Side-chain changes in a nanobody against a C-type lysozyme inhibitor domain

The target is the C-type lysozyme inhibitor domain-containing protein from Metallibacterium scheffleri.

Target sequence: MRVDWADNRCAAQTGVGTAKFIWQVAQPVKGSTELYVRSPPGPQTLFAAGGQQGSAVTGAWVQAGQEFTLRTHDGRELAIVRMRYTPCQ

Starting nanobody (the binder), numbered sequentially: EVQLVESGGGVVQPGGSLRLSCAASGSISSIDPAAWYRQAPGKQRELVALIDDGGGISSADSVKGRFTISRVNAKDTVYLQMNSLRPEDTALYYCYMMGHLGYRPQPYWGQGTLVTVSS

Structure prediction before any mutation:
Amino acid sequence: MRVDWADNRCAAQTGVGTAKFIWQVAQPVKGSTELYVRSPPGPQTLFAAGGQQGSAVTGAWVQAGQEFTLRTHDGRELAIVRMRYTPCQ
Amino acid sequence: EVQLVESGGGVVQPGGSLRLSCAASGSISSIDPAAWYRQAPGKQRELVALIDDGGGISSADSVKGRFTISRVNAKDTVYLQMNSLRPEDTALYYCYMMGHLGYRPQPYWGQGTLVTVSS
């Protein structure tokens, strides 16, 4: 799973942004793949879905420290990404 | 306290159609995404269809071409149009919305509406 900030985020920012996710699963997948978001210590919450591959763009609510977890329909964890700010230009 | 309220479930013959509706009892801030799940007796709850804030749709393979999720942003209302219904579509159908409390994702669930497909 690959993720990029859809807007220019840097270490000096205290706000929120949008992010773009793209994923392709190497192994055959039956049913959905599901992308969950968590603001630790809070629970995982469904954000997006796909199949063998998928993509999603968030609204302007993503903060550094949030975790995005890709799972199969039956709950198998495929990938985790923790969001972080990039250095300011 | 905000609750999701489903409607439109019922009994229908194979090949028939139903339209499920879901509305929030109050305001939910920045809904993204909304979805429908279903759970048949003895089975795991499964995602049926999901719609994001930009109108992008993801659907389970078993319902593609037959079920269509839609939303009306002005009303925070989500629909599931179910066509060409089959007995295996019999399940309790749940509405789901992800809102945001501040910037924290917040899940909202309905109580479910029963769909029965039988002759």

All structures and effects on binding described here are computer predictions, not laboratory measurements.

1. With lysine in place of Leu50 in CDR2 and threonine in place of Tyr96 in CDR3, the binder is predicted to bind far less tightly. Leu50 packs against the target's Leu46 and Ala48, while Tyr96 rests on that same leucine and hydrogen bonds to its backbone. The variant has no reliable modeled pose. A charge on a nonpolar patch or the missing ring could be responsible, and the starting sequence remains the working design.

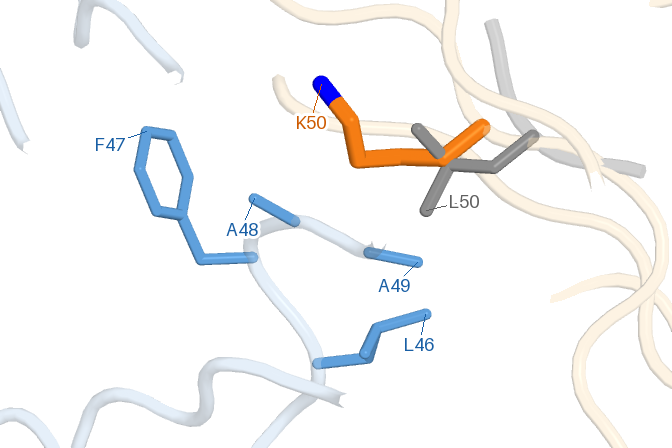
Lysine (orange) in place of Leu50 (gray), with target residues Leu46, Phe47, Ala48 and Ala49 in blue. Each close-up shows one of several predicted models, with close polar atoms joined by dashes; the text counts only contacts that most of the models share.

2. Modeling suggests that, with leucine in place of Tyr103 in CDR3, the binder gains affinity. The tyrosine lies against the target's Val16 and Trp61. Leucine keeps both and adds target Gln63, perhaps because a smaller nonpolar side chain settles better there. Elsewhere, binder Glu46 now touches target His73. Leu103 joins the working design.

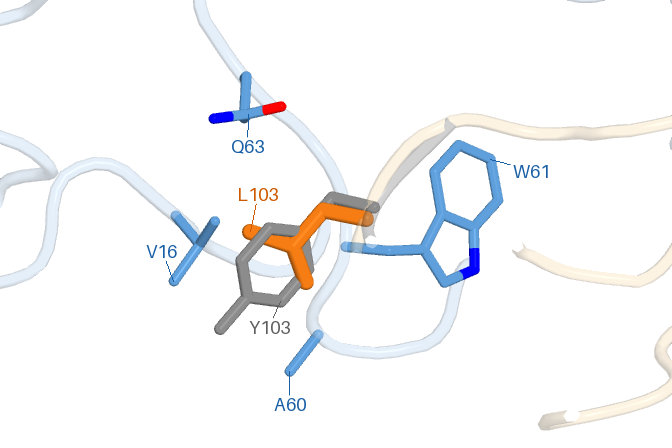
Leucine in place of Tyr103, beside target Val16, Trp61 and Gln63.

3. Probably, tryptophan in place of Met98 in CDR3 leaves the binder holding the target much more weakly. The slender, flexible methionine fits against target Thr45, Phe47 and Trp61. With tryptophan the complex cannot be modeled confidently, which suggests that a rigid double ring is too bulky for this space. Met98 stays.

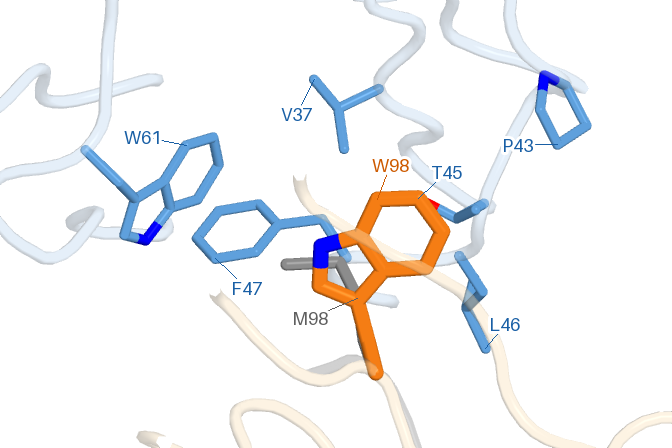
Tryptophan in place of Met98, laid onto the earlier design's pose near target Thr45, Phe47 and Trp61.

4. The variant with tyrosine in place of Arg104 in CDR3 is expected to bind far worse. Arginine donates a hydrogen bond to the backbone of Ser39, in a target loop, and its replacement yields no dependable pose. A stiff aromatic side chain may be unable to reproduce that reach and bonding geometry. Arg104 is kept.

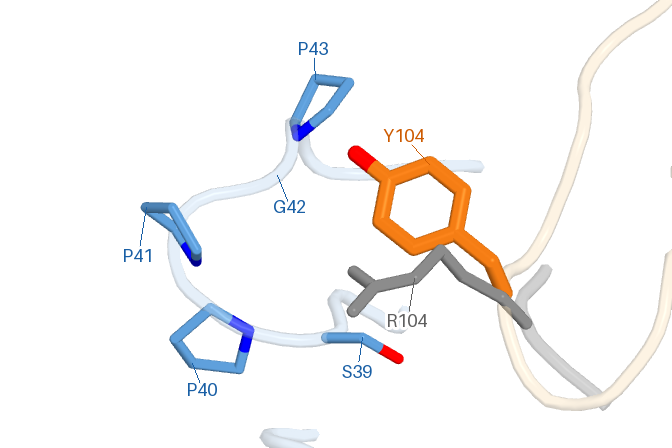
Tyrosine in place of Arg104, by the target loop from Ser39 to Pro43.

5. With isoleucine in place of Leu103 and glutamine in place of Pro105, both in CDR3, predicted binding is much weaker. Ile103 keeps target Gln63 but loses Val16 and Trp61. Gln105 keeps target Val37 but exchanges Trp61 for Thr45, and binder Met98 also leaves Trp61. New hydrogen bonds form, from both changed residues to target Ser39 and from binder Asp32 to target Gly59 and Trp61, but they apparently cannot repay the lost nonpolar packing. Neither change is adopted.

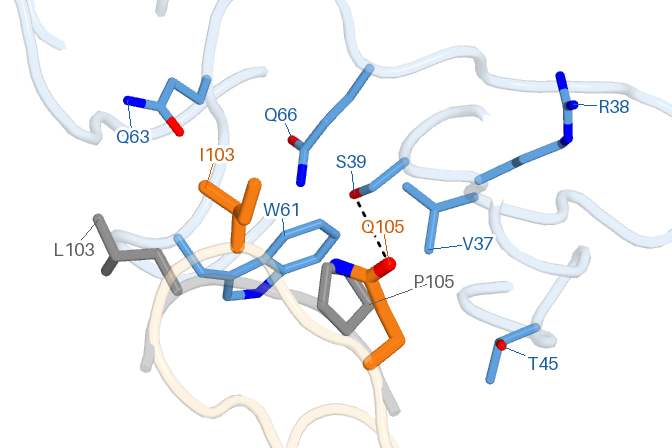
Glutamine in place of Pro105 and isoleucine in place of Leu103, near target Val37, Ser39, Thr45, Trp61 and Gln63.

6. Modeling indicates that isoleucine in place of His100 in CDR3 raises affinity. Histidine both packs on the target's Trp61 and hydrogen bonds to it, whereas isoleucine only packs. The bond is evidently dispensable, and a hydrocarbon side chain may cover the indole ring more favorably than a polar one that must shed water. Ile100 enters the working design.

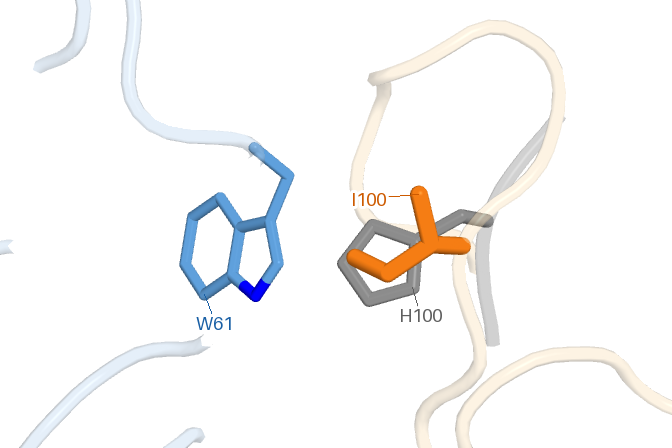
Isoleucine in place of His100, against target Trp61.

7. Alanine in place of Ile100 probably leaves the binder attached far less tightly. Both residues touch the target's Trp61, so the identity of the partner does not explain the loss. The likely difference is extent, since a methyl group buries much less of the ring than a branched chain does. Ile100 remains.

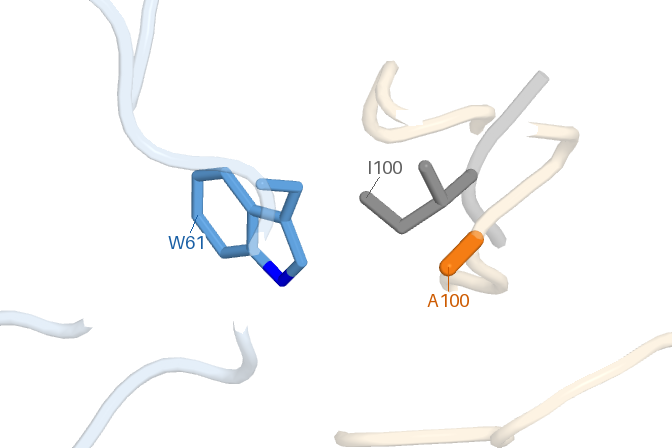
Alanine in place of Ile100, next to target Trp61.

8. The variant carrying valine in place of Tyr96 binds much worse, according to the prediction. No convincing pose emerges. Valine is nonpolar, but its short side chain has no hydroxyl for the backbone of target Leu46 and no ring to lay against that residue. This loss suggests that removing the tyrosine could have been enough to account for variant 1. Tyr96 is retained.

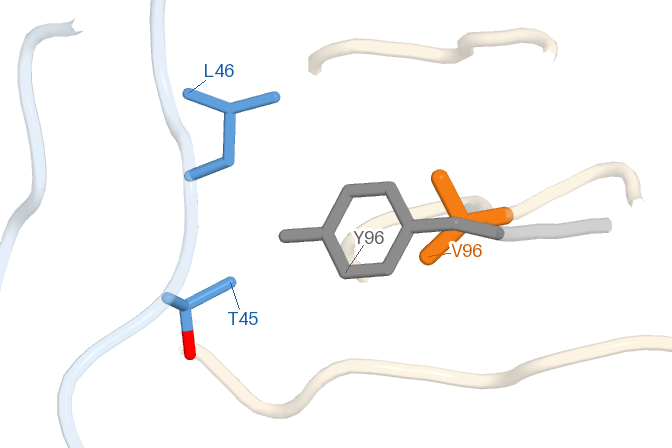
Valine in place of Tyr96, near target Thr45 and Leu46.

9. With glutamine in place of Ile100, the binder is expected to bind less tightly. Glutamine still lies on the target's Trp61, but binder Met98 loses its contact with target Thr45. The penalty is smaller than for alanine, consistent with a side chain that supplies bulk but is too polar to match isoleucine. The working design is unchanged.

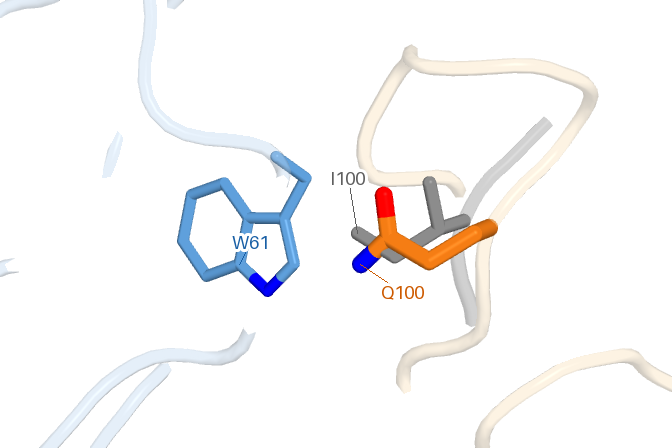
Glutamine in place of Ile100, alongside target Trp61.

10. Modeling suggests that, with valine in place of Leu50, the binder loses affinity. In the working design, the leucine spans Leu46, Ala48 and Ala49 on a target strand. Valine, shorter by one carbon, keeps the outer two and misses Ala48. Nonpolar character alone seems insufficient without the right reach, and Leu50 stays.

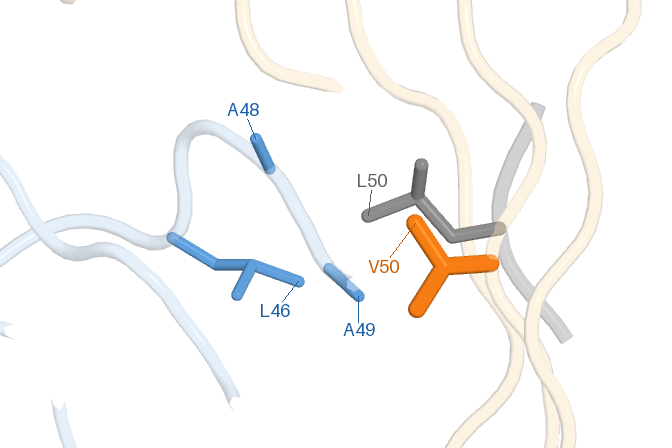
Valine in place of Leu50, facing target Leu46, Ala48 and Ala49.

11. Probably, isoleucine in place of Leu103, this time on its own, weakens binding. Leucine sits firmly against target Val16 and Trp61, while isoleucine loses Val16 and only grazes Trp61 and Gln63. The two are isomers, so shape is the likely cause: isoleucine branches closer to the backbone and presents less bulk at its tip. Leu103 is kept.

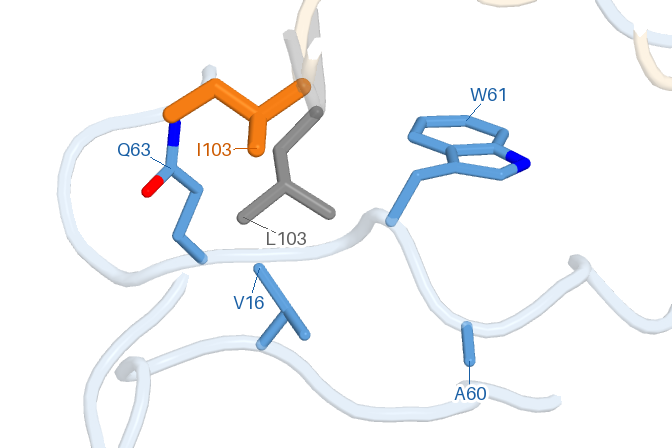
Isoleucine in place of Leu103, near target Val16, Trp61 and Gln63.

12. The variant with phenylalanine in place of Leu50 and threonine in place of Ile100 is predicted to bind far worse. Phe50 keeps target Ala48 and Ala49 but loses Leu46. Binder Leu47 also loses that leucine, and binder Ser58 parts from target Ala49, as though the ring pushed its neighbors away. Thr100 still touches target Trp61 but is smaller and more polar than isoleucine. Either change could contribute, and both are discarded.

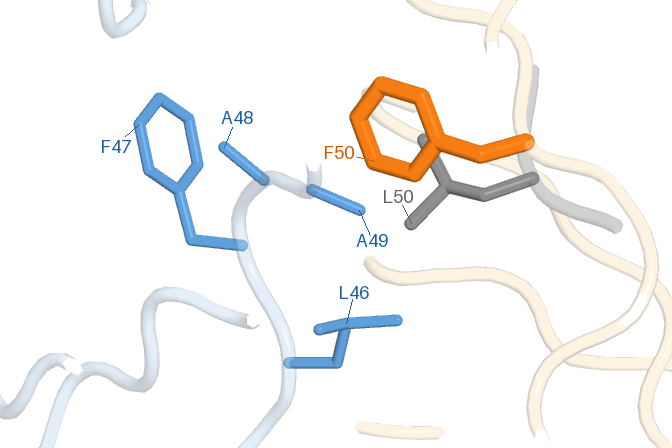
Phenylalanine in place of Leu50, with target Leu46, Phe47, Ala48 and Ala49.

13. With methionine in place of Pro33 in CDR1, computed affinity falls. Proline contacts target Leu46 and Phe47, and methionine keeps only Phe47. Binder Leu47 and Leu50 lose target Leu46 as well, and Leu47 leaves target Glu34. Binder Asp32 gains hydrogen bonds to target Gly59 and Trp61, but, as in variant 5, these accompany a net loss. The compact proline may help seat the surrounding residues, and it stays.

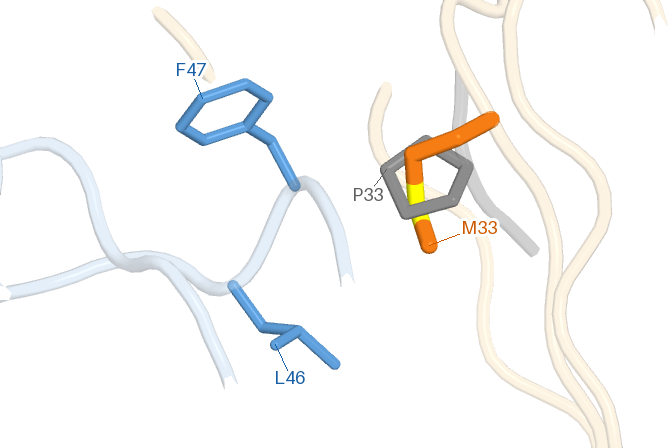
Methionine in place of Pro33, beside target Leu46 and Phe47.

14. Modeling indicates that glycine in place of Arg104 lowers affinity. The hydrogen bond to the target's Ser39 backbone disappears, and glycine makes no lasting contact of its own. The loss is milder than with tyrosine, so an ill-fitting ring may cost more here than an absent side chain. Arg104 remains.

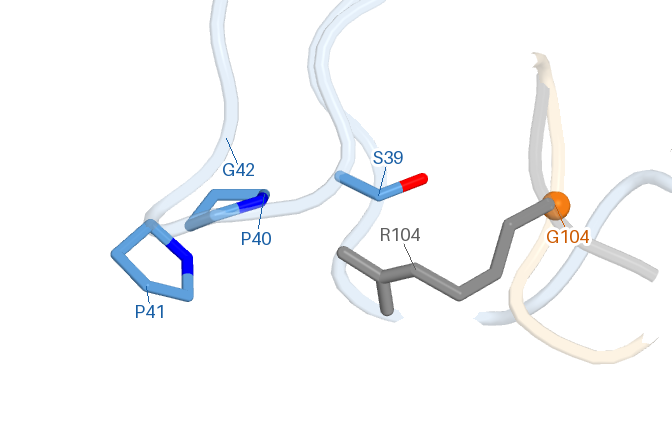
Glycine in place of Arg104, near target Ser39, Pro40, Pro41 and Gly42.

15. Isoleucine in place of Leu103 together with leucine in place of Pro105 probably leaves binding far weaker. The original pair packs against target Val16, Val37 and Trp61, whereas the variant cannot be placed on the target with confidence. Ile103 alone costs less in variant 11, which implicates the loss of proline in the further decline. Neither change is carried forward.

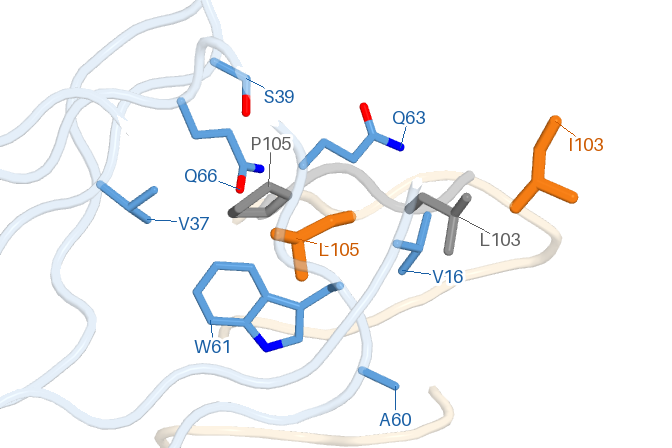
Leucine in place of Pro105 and isoleucine in place of Leu103, near target Val16, Val37 and Trp61.

16. The variant with lysine in place of Pro107 in CDR3 is expected to bind much worse. Proline rests against the target's Thr45, and lysine gives no trustworthy pose. A long, charged side chain may be hard to accommodate so close to this target strand. The change is dropped.

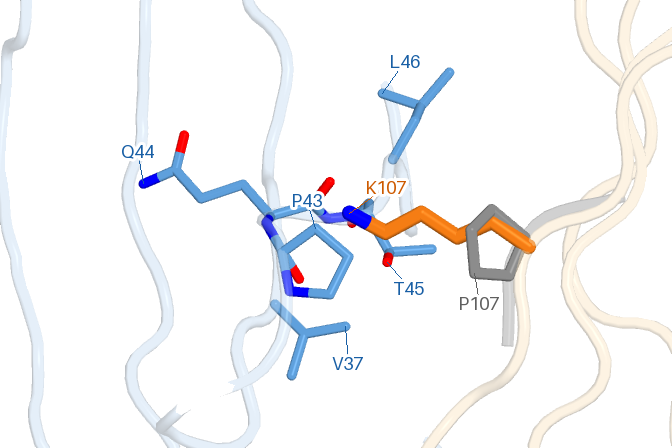
Lysine in place of Pro107, laid onto the earlier design's pose near target Pro43, Gln44 and Thr45.

17. With phenylalanine in place of Ile100, the binder is predicted to bind less tightly. The ring packs on target Trp61, and binder Pro107 even gains a contact with target Pro43, so the contacts do not explain the decline. Taken with the other residues tried here, the result suggests a preference for medium-sized aliphatic bulk. Ile100 stays.

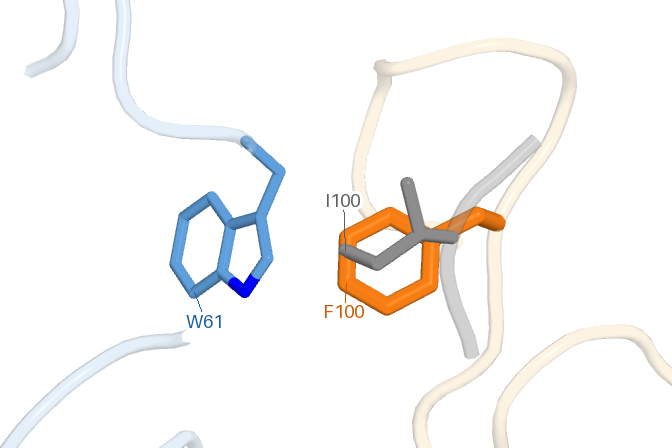
Phenylalanine in place of Ile100, against target Trp61.

18. Modeling suggests that, with isoleucine in place of Pro105, the binder loses much of its affinity. Isoleucine preserves the contacts with target Val37 and Trp61 and adds Thr45, although binder Leu47 loses target Leu46. These shifts hardly account for so large a drop. Every variant lacking Pro105 fares poorly in the models, so its ring may hold CDR3 in a suitable shape. It is retained.

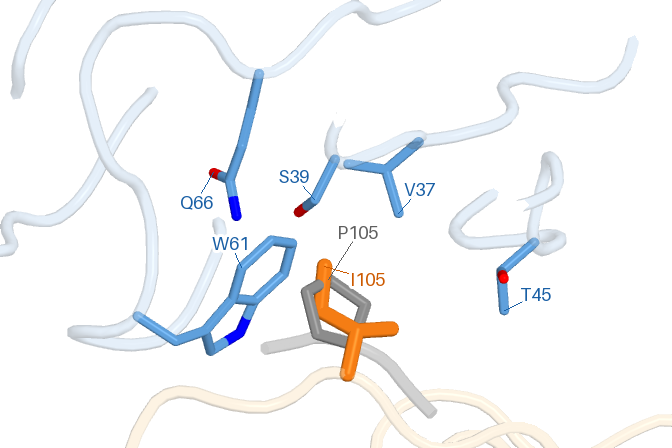
Isoleucine in place of Pro105, near target Val37, Thr45 and Trp61.

19. Probably, tyrosine in place of Ser58 in CDR2 and alanine in place of Pro107 leave the binder holding the target more tightly. Serine touches only target Ala49, while tyrosine extends over Ser32 and Gly50 too, small residues that let a flat ring approach closely. Ala107 preserves the contact with target Thr45. The wider packing is a plausible source of the gain, but neither change is tested alone. Both enter the working design.

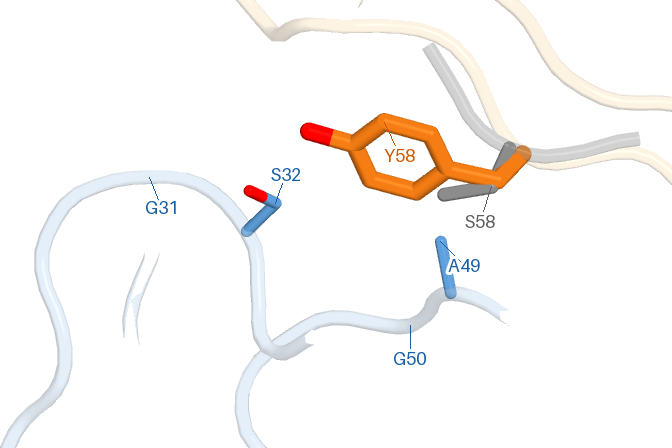
Tyrosine in place of Ser58, with target Gly31, Ser32, Ala49 and Gly50.

The best design overall carries Tyr58, Ile100, Leu103 and Ala107. It has a confidently modeled interface and is predicted to bind far better than the starting nanobody.

Final sequence: EVQLVESGGGVVQPGGSLRLSCAASGSISSIDPAAWYRQAPGKQRELVALIDDGGGIYSADSVKGRFTISRVNAKDTVYLQMNSLRPEDTALYYCYMMGILGLRPQAYWGQGTLVTVSS

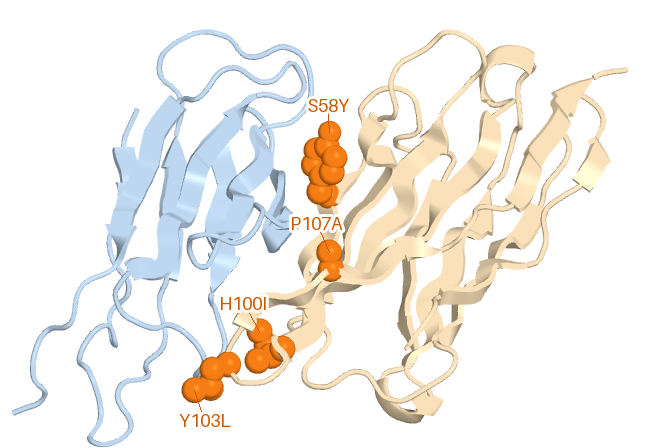
The whole final complex, with the target pale blue, the binder pale orange and the side chains that differ from the start as orange spheres.

The predictions favor closely fitted, mostly nonpolar packing on two target regions. Along the strand from Thr45 to Gly50, target Leu46 is covered by the binder's framework residues Tyr37 and Leu47, by Leu50, and by Tyr96, which also hydrogen bonds to its backbone. Binder Pro33 meets target Phe47. Tyrosine at binder position 58 and alanine at 107, favored as a pair, cover the two ends of this stretch.

Around target Trp61, the models favor a flexible methionine at binder position 98, a medium-sized aliphatic isoleucine at 100, leucine at 103 and proline at 105. Arginine is preferred to the alternatives tried at 104, although its bond to target Ser39 is not among the final model's contacts.

The predictions weigh against large rings at binder positions 98 and 104, shorter side chains at 50 and 96, small, polar or aromatic residues at 100, isoleucine at 103, lysine at 107, and replacement of Pro33 or Pro105. They also discourage trading the packing on target Leu46 or Trp61 for additional hydrogen bonds.